The target is DgoR, the D-galactonate repressor of Enterobacteriaceae, or possibly one domain of it. The site is a mostly helical surface that mixes hydrophobic and charged side chains, and the binder is a nanobody.

Target sequence: MTLNKTDRIVISLGKQIVSGKYVPGSALPAEAELCEEFETSRNIIREVFRSLMAKRLIEMKRYRGAFVAPRNQWNYLDTEVLQWVLENDYDRVLSAR

Starting nanobody: DVQLVESGGGLVQPGGSLRLSCAASGFTLSTYFMGWFRQAPGKEREFIGAIYANSGSTFYAVSVKGRFTISRDNSKNTLYLQMNSLRPEDTAVYYCAALGVSGSEPDPKLYWGQGTLVTVSS

Co-folded model of the target and the binder:
Amino acid sequence: MTLNKTDRIVISLGKQIVSGKYVPGSALPAEAELCEEFETSRNIIREVFRSLMAKRLIEMKRYRGAFVAPRNQWNYLDTEVLQWVLENDYDRVLSAR
Amino acid sequence: DVQLVESGGGLVQPGGSLRLSCAASGFTLSTYFMGWFRQAPGKEREFIGAIYANSGSTFYAVSVKGRFTISRDNSKNTLYLQMNSLRPEDTAVYYCAALGVSGSEPDPKLYWGQGTLVTVSS
């Protein structure tokens, strides 16, 4: 199955969240910055945010943007979330803090 | 207290089969999300597949789908990886992992075994 641009960005940001590049409670870059980084439109970034919210990896805060959700709220029943968390050396990341 | 011990690795010829075991202690295996990974020399660790806590549903990486099967035996608190139609590129150290998620704890607990070596060679 061919991945569209939205799916590719969801995977990239999802893995960055799971690996701890963006820690729980911190903000993601603004939509404009993400559009520039991924060379894409605001509509695609909004679709990405909807997907990340469905995975419960982020929460949208009115007037403040997207924030990484607490790890115990993540949707581990989502196959991508489970795979990314298991793939990432979660204990290694936690121990490094 | 939580411990995962892989076993069953060894030398096998291409086209052969092998079953790996991951014996768990210190927790009830069926209540954890569990997975299998492998790492070939000089390569990054590769996801093979996972089994969901409770339901026991499984999913697999594309590279092994149709050849490998994950199962568990709750009476023995043991996870299995059945590997069929083995190829030289399946040569790696195989690890099992367990992920414990608790609503009362802010961070999930991820545990790894020490690994078991599988060599596929004629």

Numbering is sequential along each chain and follows no antibody scheme. Every structure and every effect on binding here is a computer prediction, not a measurement.

Which is predicted to bind more strongly, the F33H+L110T mutant or the starting design?

Result: The mutant appears stronger and becomes the running best. In CDR1, F33 lies against target Y76, L77 and L82, while histidine keeps only L82. In CDR3, L110 merely grazes the target, while threonine rests on target L86 and forms a backbone-to-backbone hydrogen bond with V93. Elsewhere the binder loses two hydrogen bonds to target N72 and a contact with Q83. The substitutions come together, so neither can claim the gain alone.

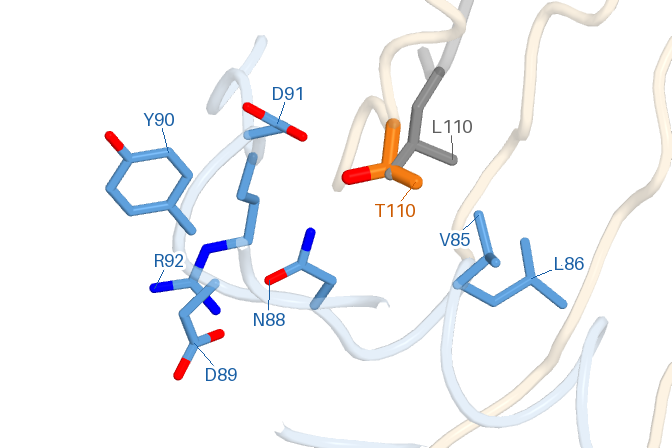
L110T, with the old side chain in gray, the new one in orange, and target residues including L86 and D89 in blue. Each close-up shows one of several predicted models, with close polar atoms joined by dashes; only those that persist from model to model count as bonds in the text.

Is Y52W+G103R likely to make the binder stickier?

Result: No, it is predicted to be far less sticky, and the running best stays. Y52 in CDR2 hydrogen-bonds to the backbone of target L77 and leans on L77 and L82, while G103 in CDR3 skims target N72. The mutant has no reliable placement on the target. Both substitutions add bulk, and either could be responsible.

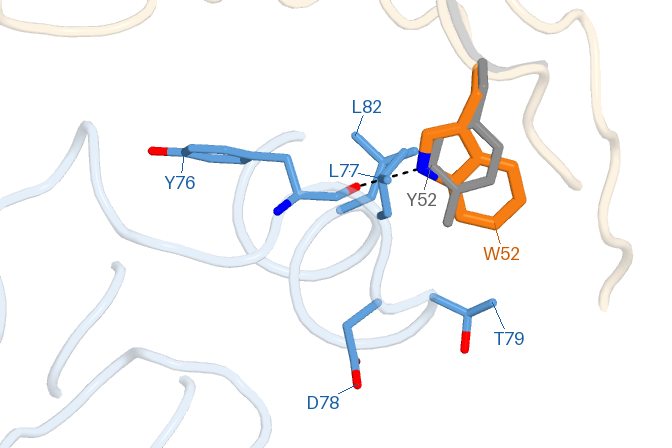
Y52W beside target L77, T79 and L82.

Is H33V bad news for binding?

Result: Yes, the prediction is very bad news, so H33 stays. Its ring touches target L82, and with valine no convincing complex forms. A short, branched side chain may fill this space less well than the flat rings of histidine and phenylalanine.

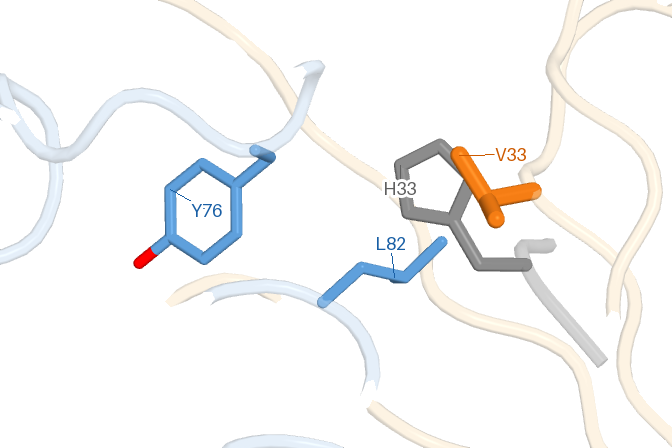
H33V beside target Y76 and L82.

What does T110Q do to the interaction?

Result: It greatly loosens the modelled interaction and is dropped. Threonine sits against target L86 with its backbone bonded to V93, whereas the glutamine mutant cannot be placed with confidence. A longer, flexible polar side chain may suit this leucine neighbor poorly.

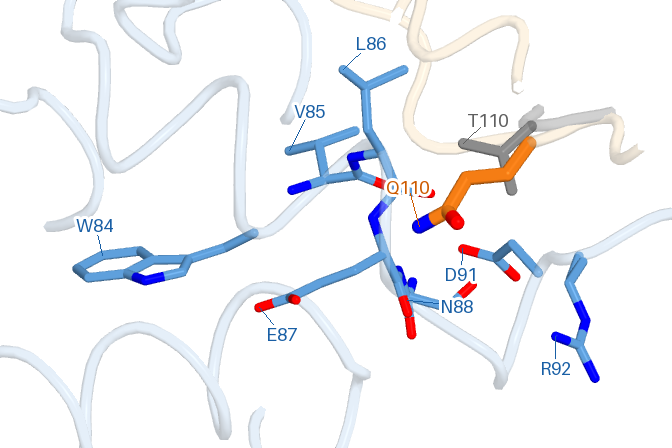
T110Q overlaid on the earlier pose, near target V85 and L86.

Compared with the running best, does G103R+T110V improve binding?

Result: No, predicted binding declines sharply, and the pair is not kept. It replaces the glycine near target N72 and the threonine on target L86, leaving the binder's position uncertain. This mutant alone cannot say which substitution does the harm.

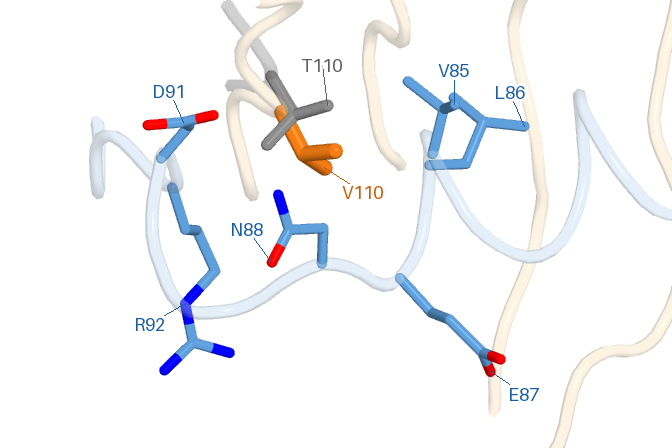
T110V overlaid on the earlier pose, near target L86 and N88.

Which ranks as the stronger binder, Y111V or the running best?

Result: The running best, by a wide predicted margin. Y111 in CDR3 lies against target V93, and the valine mutant finds no clear binding position. Valine is hydrophobic too, but may lack the reach of the ring.

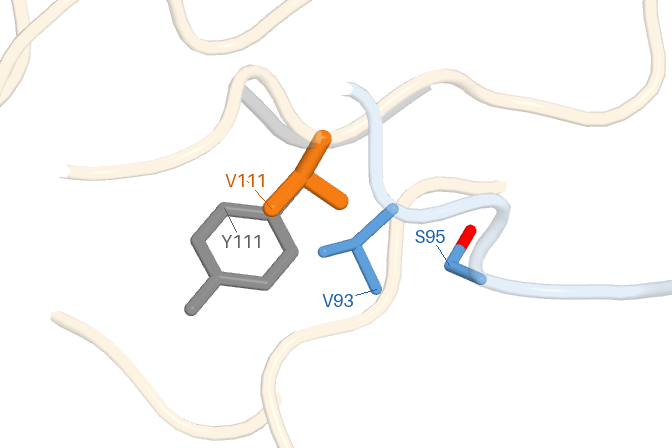
Y111V overlaid on the earlier pose, near target V93 and S95.

Should L99P+G100S make the binder stickier?

Result: No, it is expected to be far less sticky and is discarded. In CDR3, L99 makes hydrophobic contact with target Y76 and V85, while G100 has no consistent partner. The mutant yields no dependable complex. Proline restricts the backbone and serine removes glycine's freedom, so either might reshape the loop.

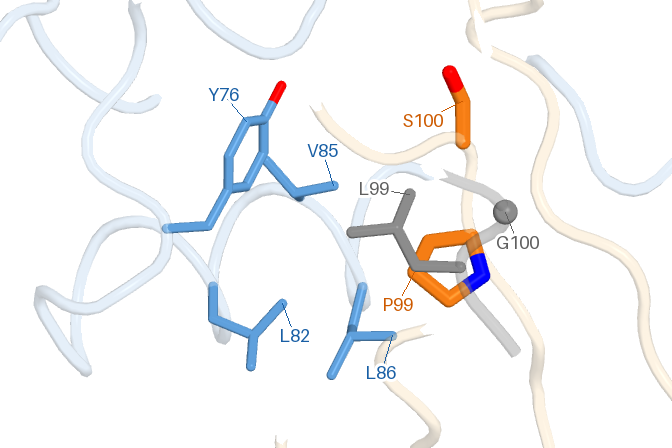
L99P+G100S beside target Y76, V85 and L86.

Does Y52I spell trouble for binding?

Result: Yes, serious trouble in the prediction, so Y52 stays. Isoleucine could in principle meet target L77 and L82, but it has neither a ring nor a hydroxyl to offer the L77 backbone. The mutant has no settled placement, which suggests that hydrophobicity alone is not enough here.

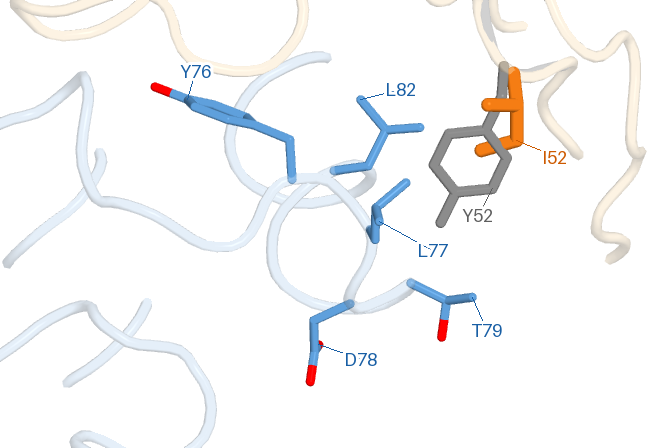
Y52I overlaid on the earlier pose, near target L77 and L82.

How does Y111L affect the interaction?

Result: It loosens the computed interaction severely, and Y111 stays. Leucine is longer than valine, yet it too gives no trustworthy replacement for tyrosine's contact with target V93. A little more aliphatic reach is apparently not the answer.

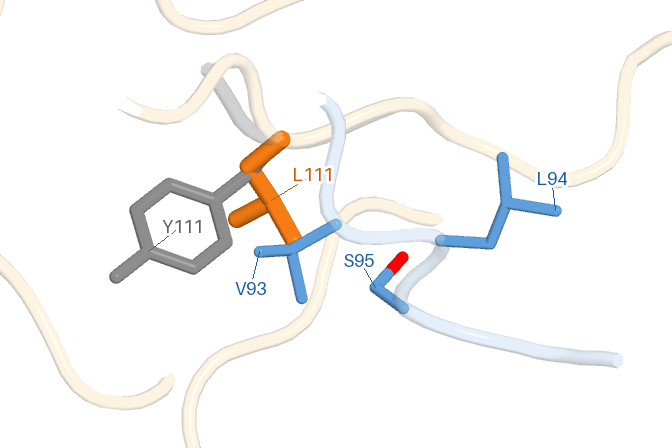
Y111L overlaid on the earlier pose, near target V93 and L94.

Does A98L bind better than the running best?

Result: No, modelled binding falls steeply, and A98 stays. This alanine at the base of CDR3 only brushes target L86. Leucine might seem a way to close the gap, but the mutant has no credible fit, perhaps because there is little room for a larger side chain.

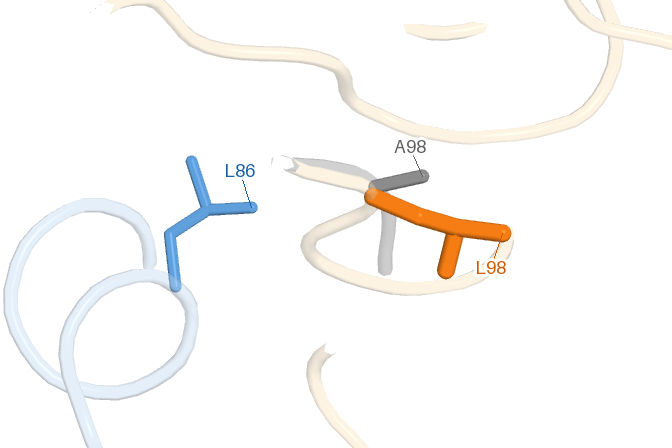
A98L overlaid on the earlier pose, near target L86.

Which holds the target more strongly, G35F+A98L or the running best?

Result: The running best is predicted to be far stronger. G35 in CDR1 and A98 both lie just within reach of target L86, and enlarging them leaves the complex ill defined. Phenylalanine does not rescue A98L, though its own effect is not isolated.

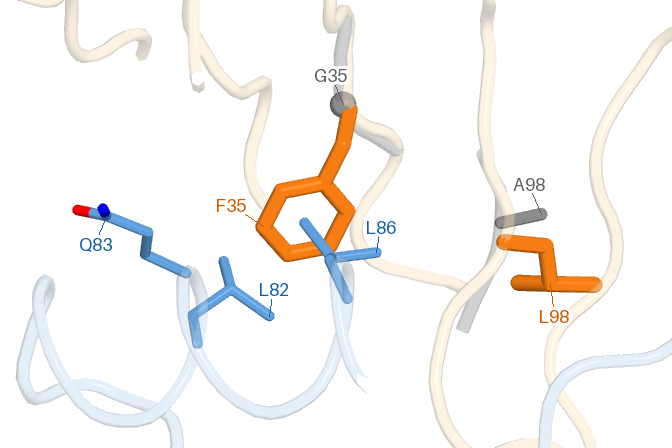
G35F+A98L overlaid on the earlier pose, near target L82, Q83 and L86.

Is the binder likely to be stickier with Y111I?

Result: No, it is predicted to be much less sticky, and tyrosine again stays against target V93. Like valine and leucine, isoleucine gives no reliable complex. Together they suggest a need for tyrosine's ring or hydroxyl, either for the contact or for the shape of CDR3.

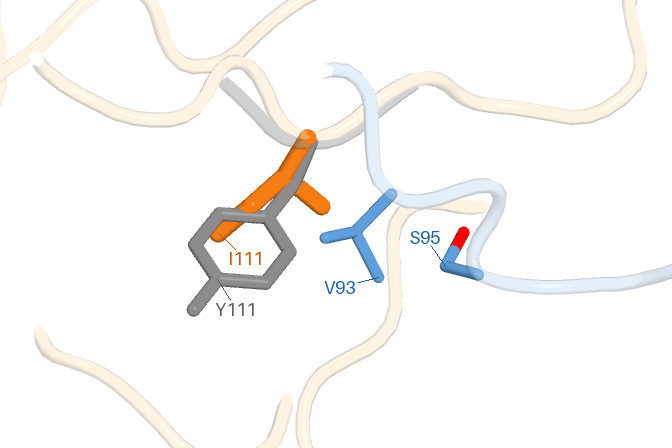
Y111I overlaid on the earlier pose, near target V93 and S95.

Is M34F+Y52M bad news for the binder's grip?

Result: Yes, the computed grip is far weaker, with no clear placement, and the pair is dropped. Methionine lacks the hydroxyl that Y52 can offer the backbone of target L77. M34 in CDR1 hardly reaches target L86 and usually faces a nanobody's core, where phenylalanine could crowd the fold. Either substitution may be the cause.

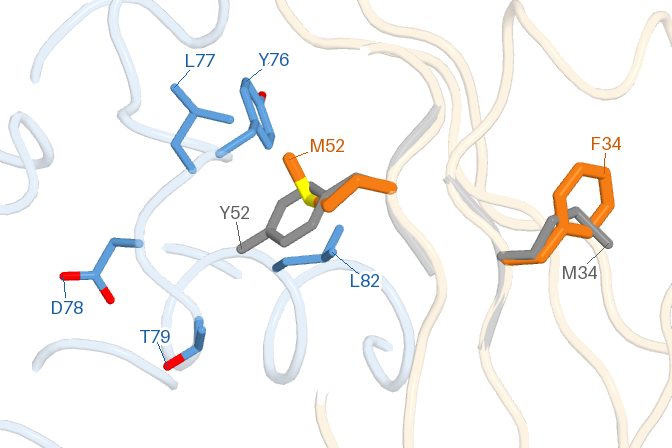
M34F+Y52M overlaid on the earlier pose, near target L77 and L82.

What does T110V alone do to the interaction?

Result: It greatly tightens the predicted interaction and joins F33H in the running best. Valine trades threonine's hydroxyl for a methyl group, keeps target L86 and adds contact with D89, while binder W112 gains a hydrogen bond to D89. The backbone bond to target V93 goes, as does binder L99's contact with target V85. A nonpolar side chain of the same shape plausibly sits better beside L86. This also points to G103R as the harmful part of G103R+T110V.

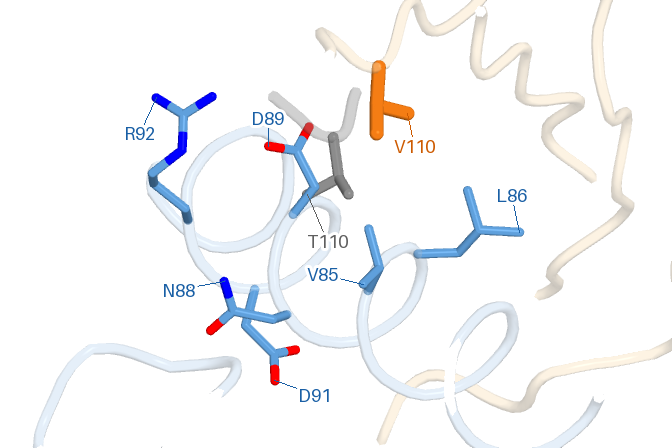
T110V beside target V85, L86 and D89.

Does N54G improve on the running best's binding?

Result: No, predicted binding is on a par, and N54 stays. Neither asparagine nor glycine makes a lasting target contact at this CDR2 position, which fits the lack of effect.

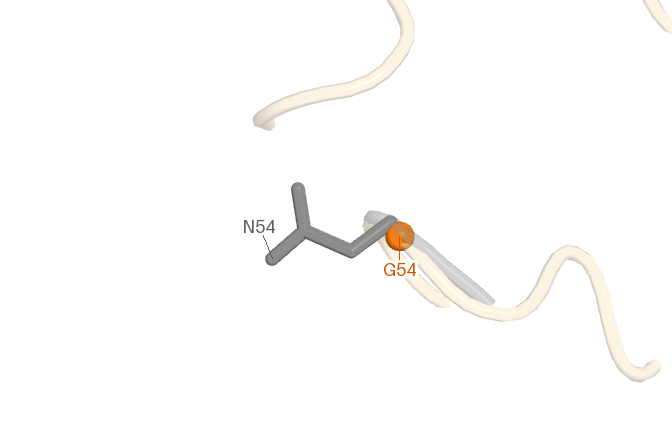
N54G, with no target residue close enough to be drawn.

Which binds more strongly, F59A or the running best?

Result: The running best is modelled as far stronger. F59 in CDR2 covers target T79 and L82, whereas alanine scarcely reaches T79. Other contacts shift: binder F47 picks up target T79 and binder L99 picks up L82, but binder F37 and W112 lose their packing against target Y90 and D89, respectively. The new contacts apparently cannot make up for the missing ring.

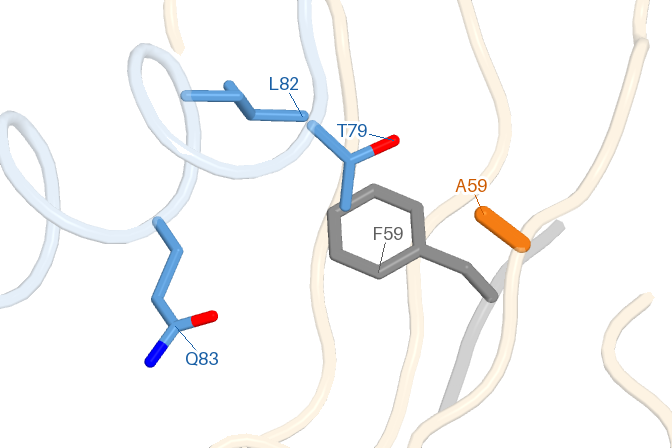
F59A beside target T79, L82 and Q83.

Is V110I likely to add stickiness?

Result: Yes, the mutant is predicted to be stickier and becomes the running best. Isoleucine keeps target D89 but gives up L86. Meanwhile binder L99 gains target V85 and L86, and binder P108 loses target Y76. The benefit may be indirect, with the extra carbon seating CDR3 so that L99 covers more hydrophobic surface.

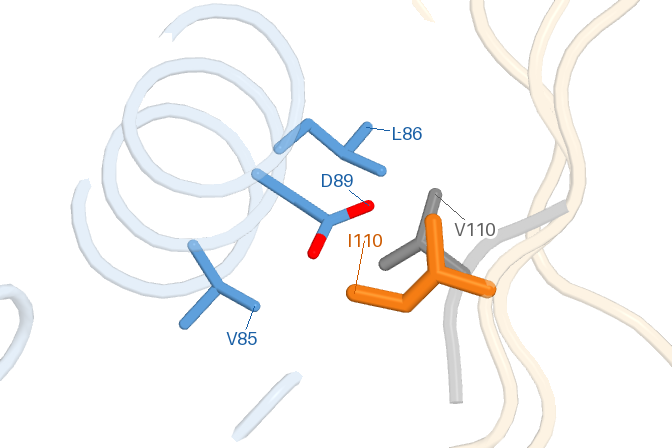
V110I beside target V85, L86 and D89.

Is L99P on its own bad news for binding?

Result: Yes, predicted binding is far worse, so L99 stays. Leucine now touches target Y76, V85 and L86, and the proline mutant has no dependable placement. Proline does harm even without G100S, probably by removing that hydrophobic reach, constraining the loop, or both.

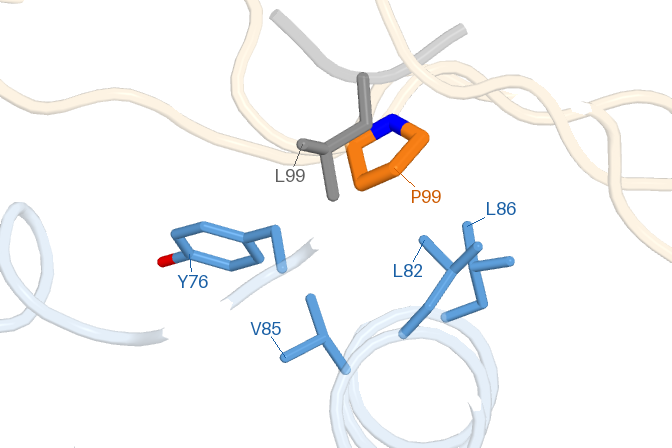
L99P beside target Y76, V85 and L86.

The best design overall carries F33H+L110I relative to the start. It is predicted to bind far better, with a confidently modelled interface.

Best design: DVQLVESGGGLVQPGGSLRLSCAASGFTLSTYHMGWFRQAPGKEREFIGAIYANSGSTFYAVSVKGRFTISRDNSKNTLYLQMNSLRPEDTAVYYCAALGVSGSEPDPKIYWGQGTLVTVSS

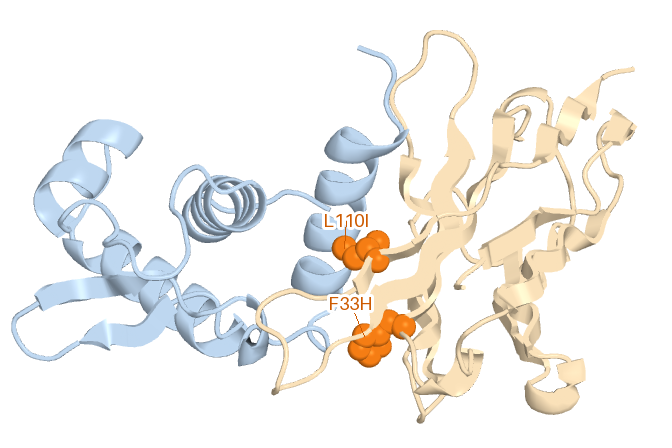
The whole complex, with the target in pale blue, the binder in pale orange and the side chains changed by F33H+L110I as orange spheres.

What does this target want from a binder?

The predictions favor a hydrophobic side chain branched at its beta carbon at binder position 110, beside target D89: isoleucine leads valine, and valine is well ahead of threonine. They also favor broad cover of the target's hydrophobic patch, with binder L99 on Y76, V85 and L86, binder F59 on T79 and L82, and binder Y52 both touching L77 and hydrogen-bonding to its backbone. Tyrosine is preferred at binder position 111. At position 33 histidine beats valine, though it is never compared with phenylalanine in isolation.

Other modelled contacts are not tested by substitution. In CDR3, D107 forms a salt bridge with target R71, and the backbone hydrogen-bonds to target N72. Framework residues F37, Q39, R45, Y95 and W112 gather around target Y90, with R45 also bridging to target D91 and W112 bonding to D89.

The predictions disfavor replacing the binder's rings at 33, 52, 59 and 111 with the aliphatic side chains tried, as well as leucine at 98, proline at 99, glutamine at 110 and, by inference, arginine at 103. A small residue that only grazes the target does not necessarily have room to grow.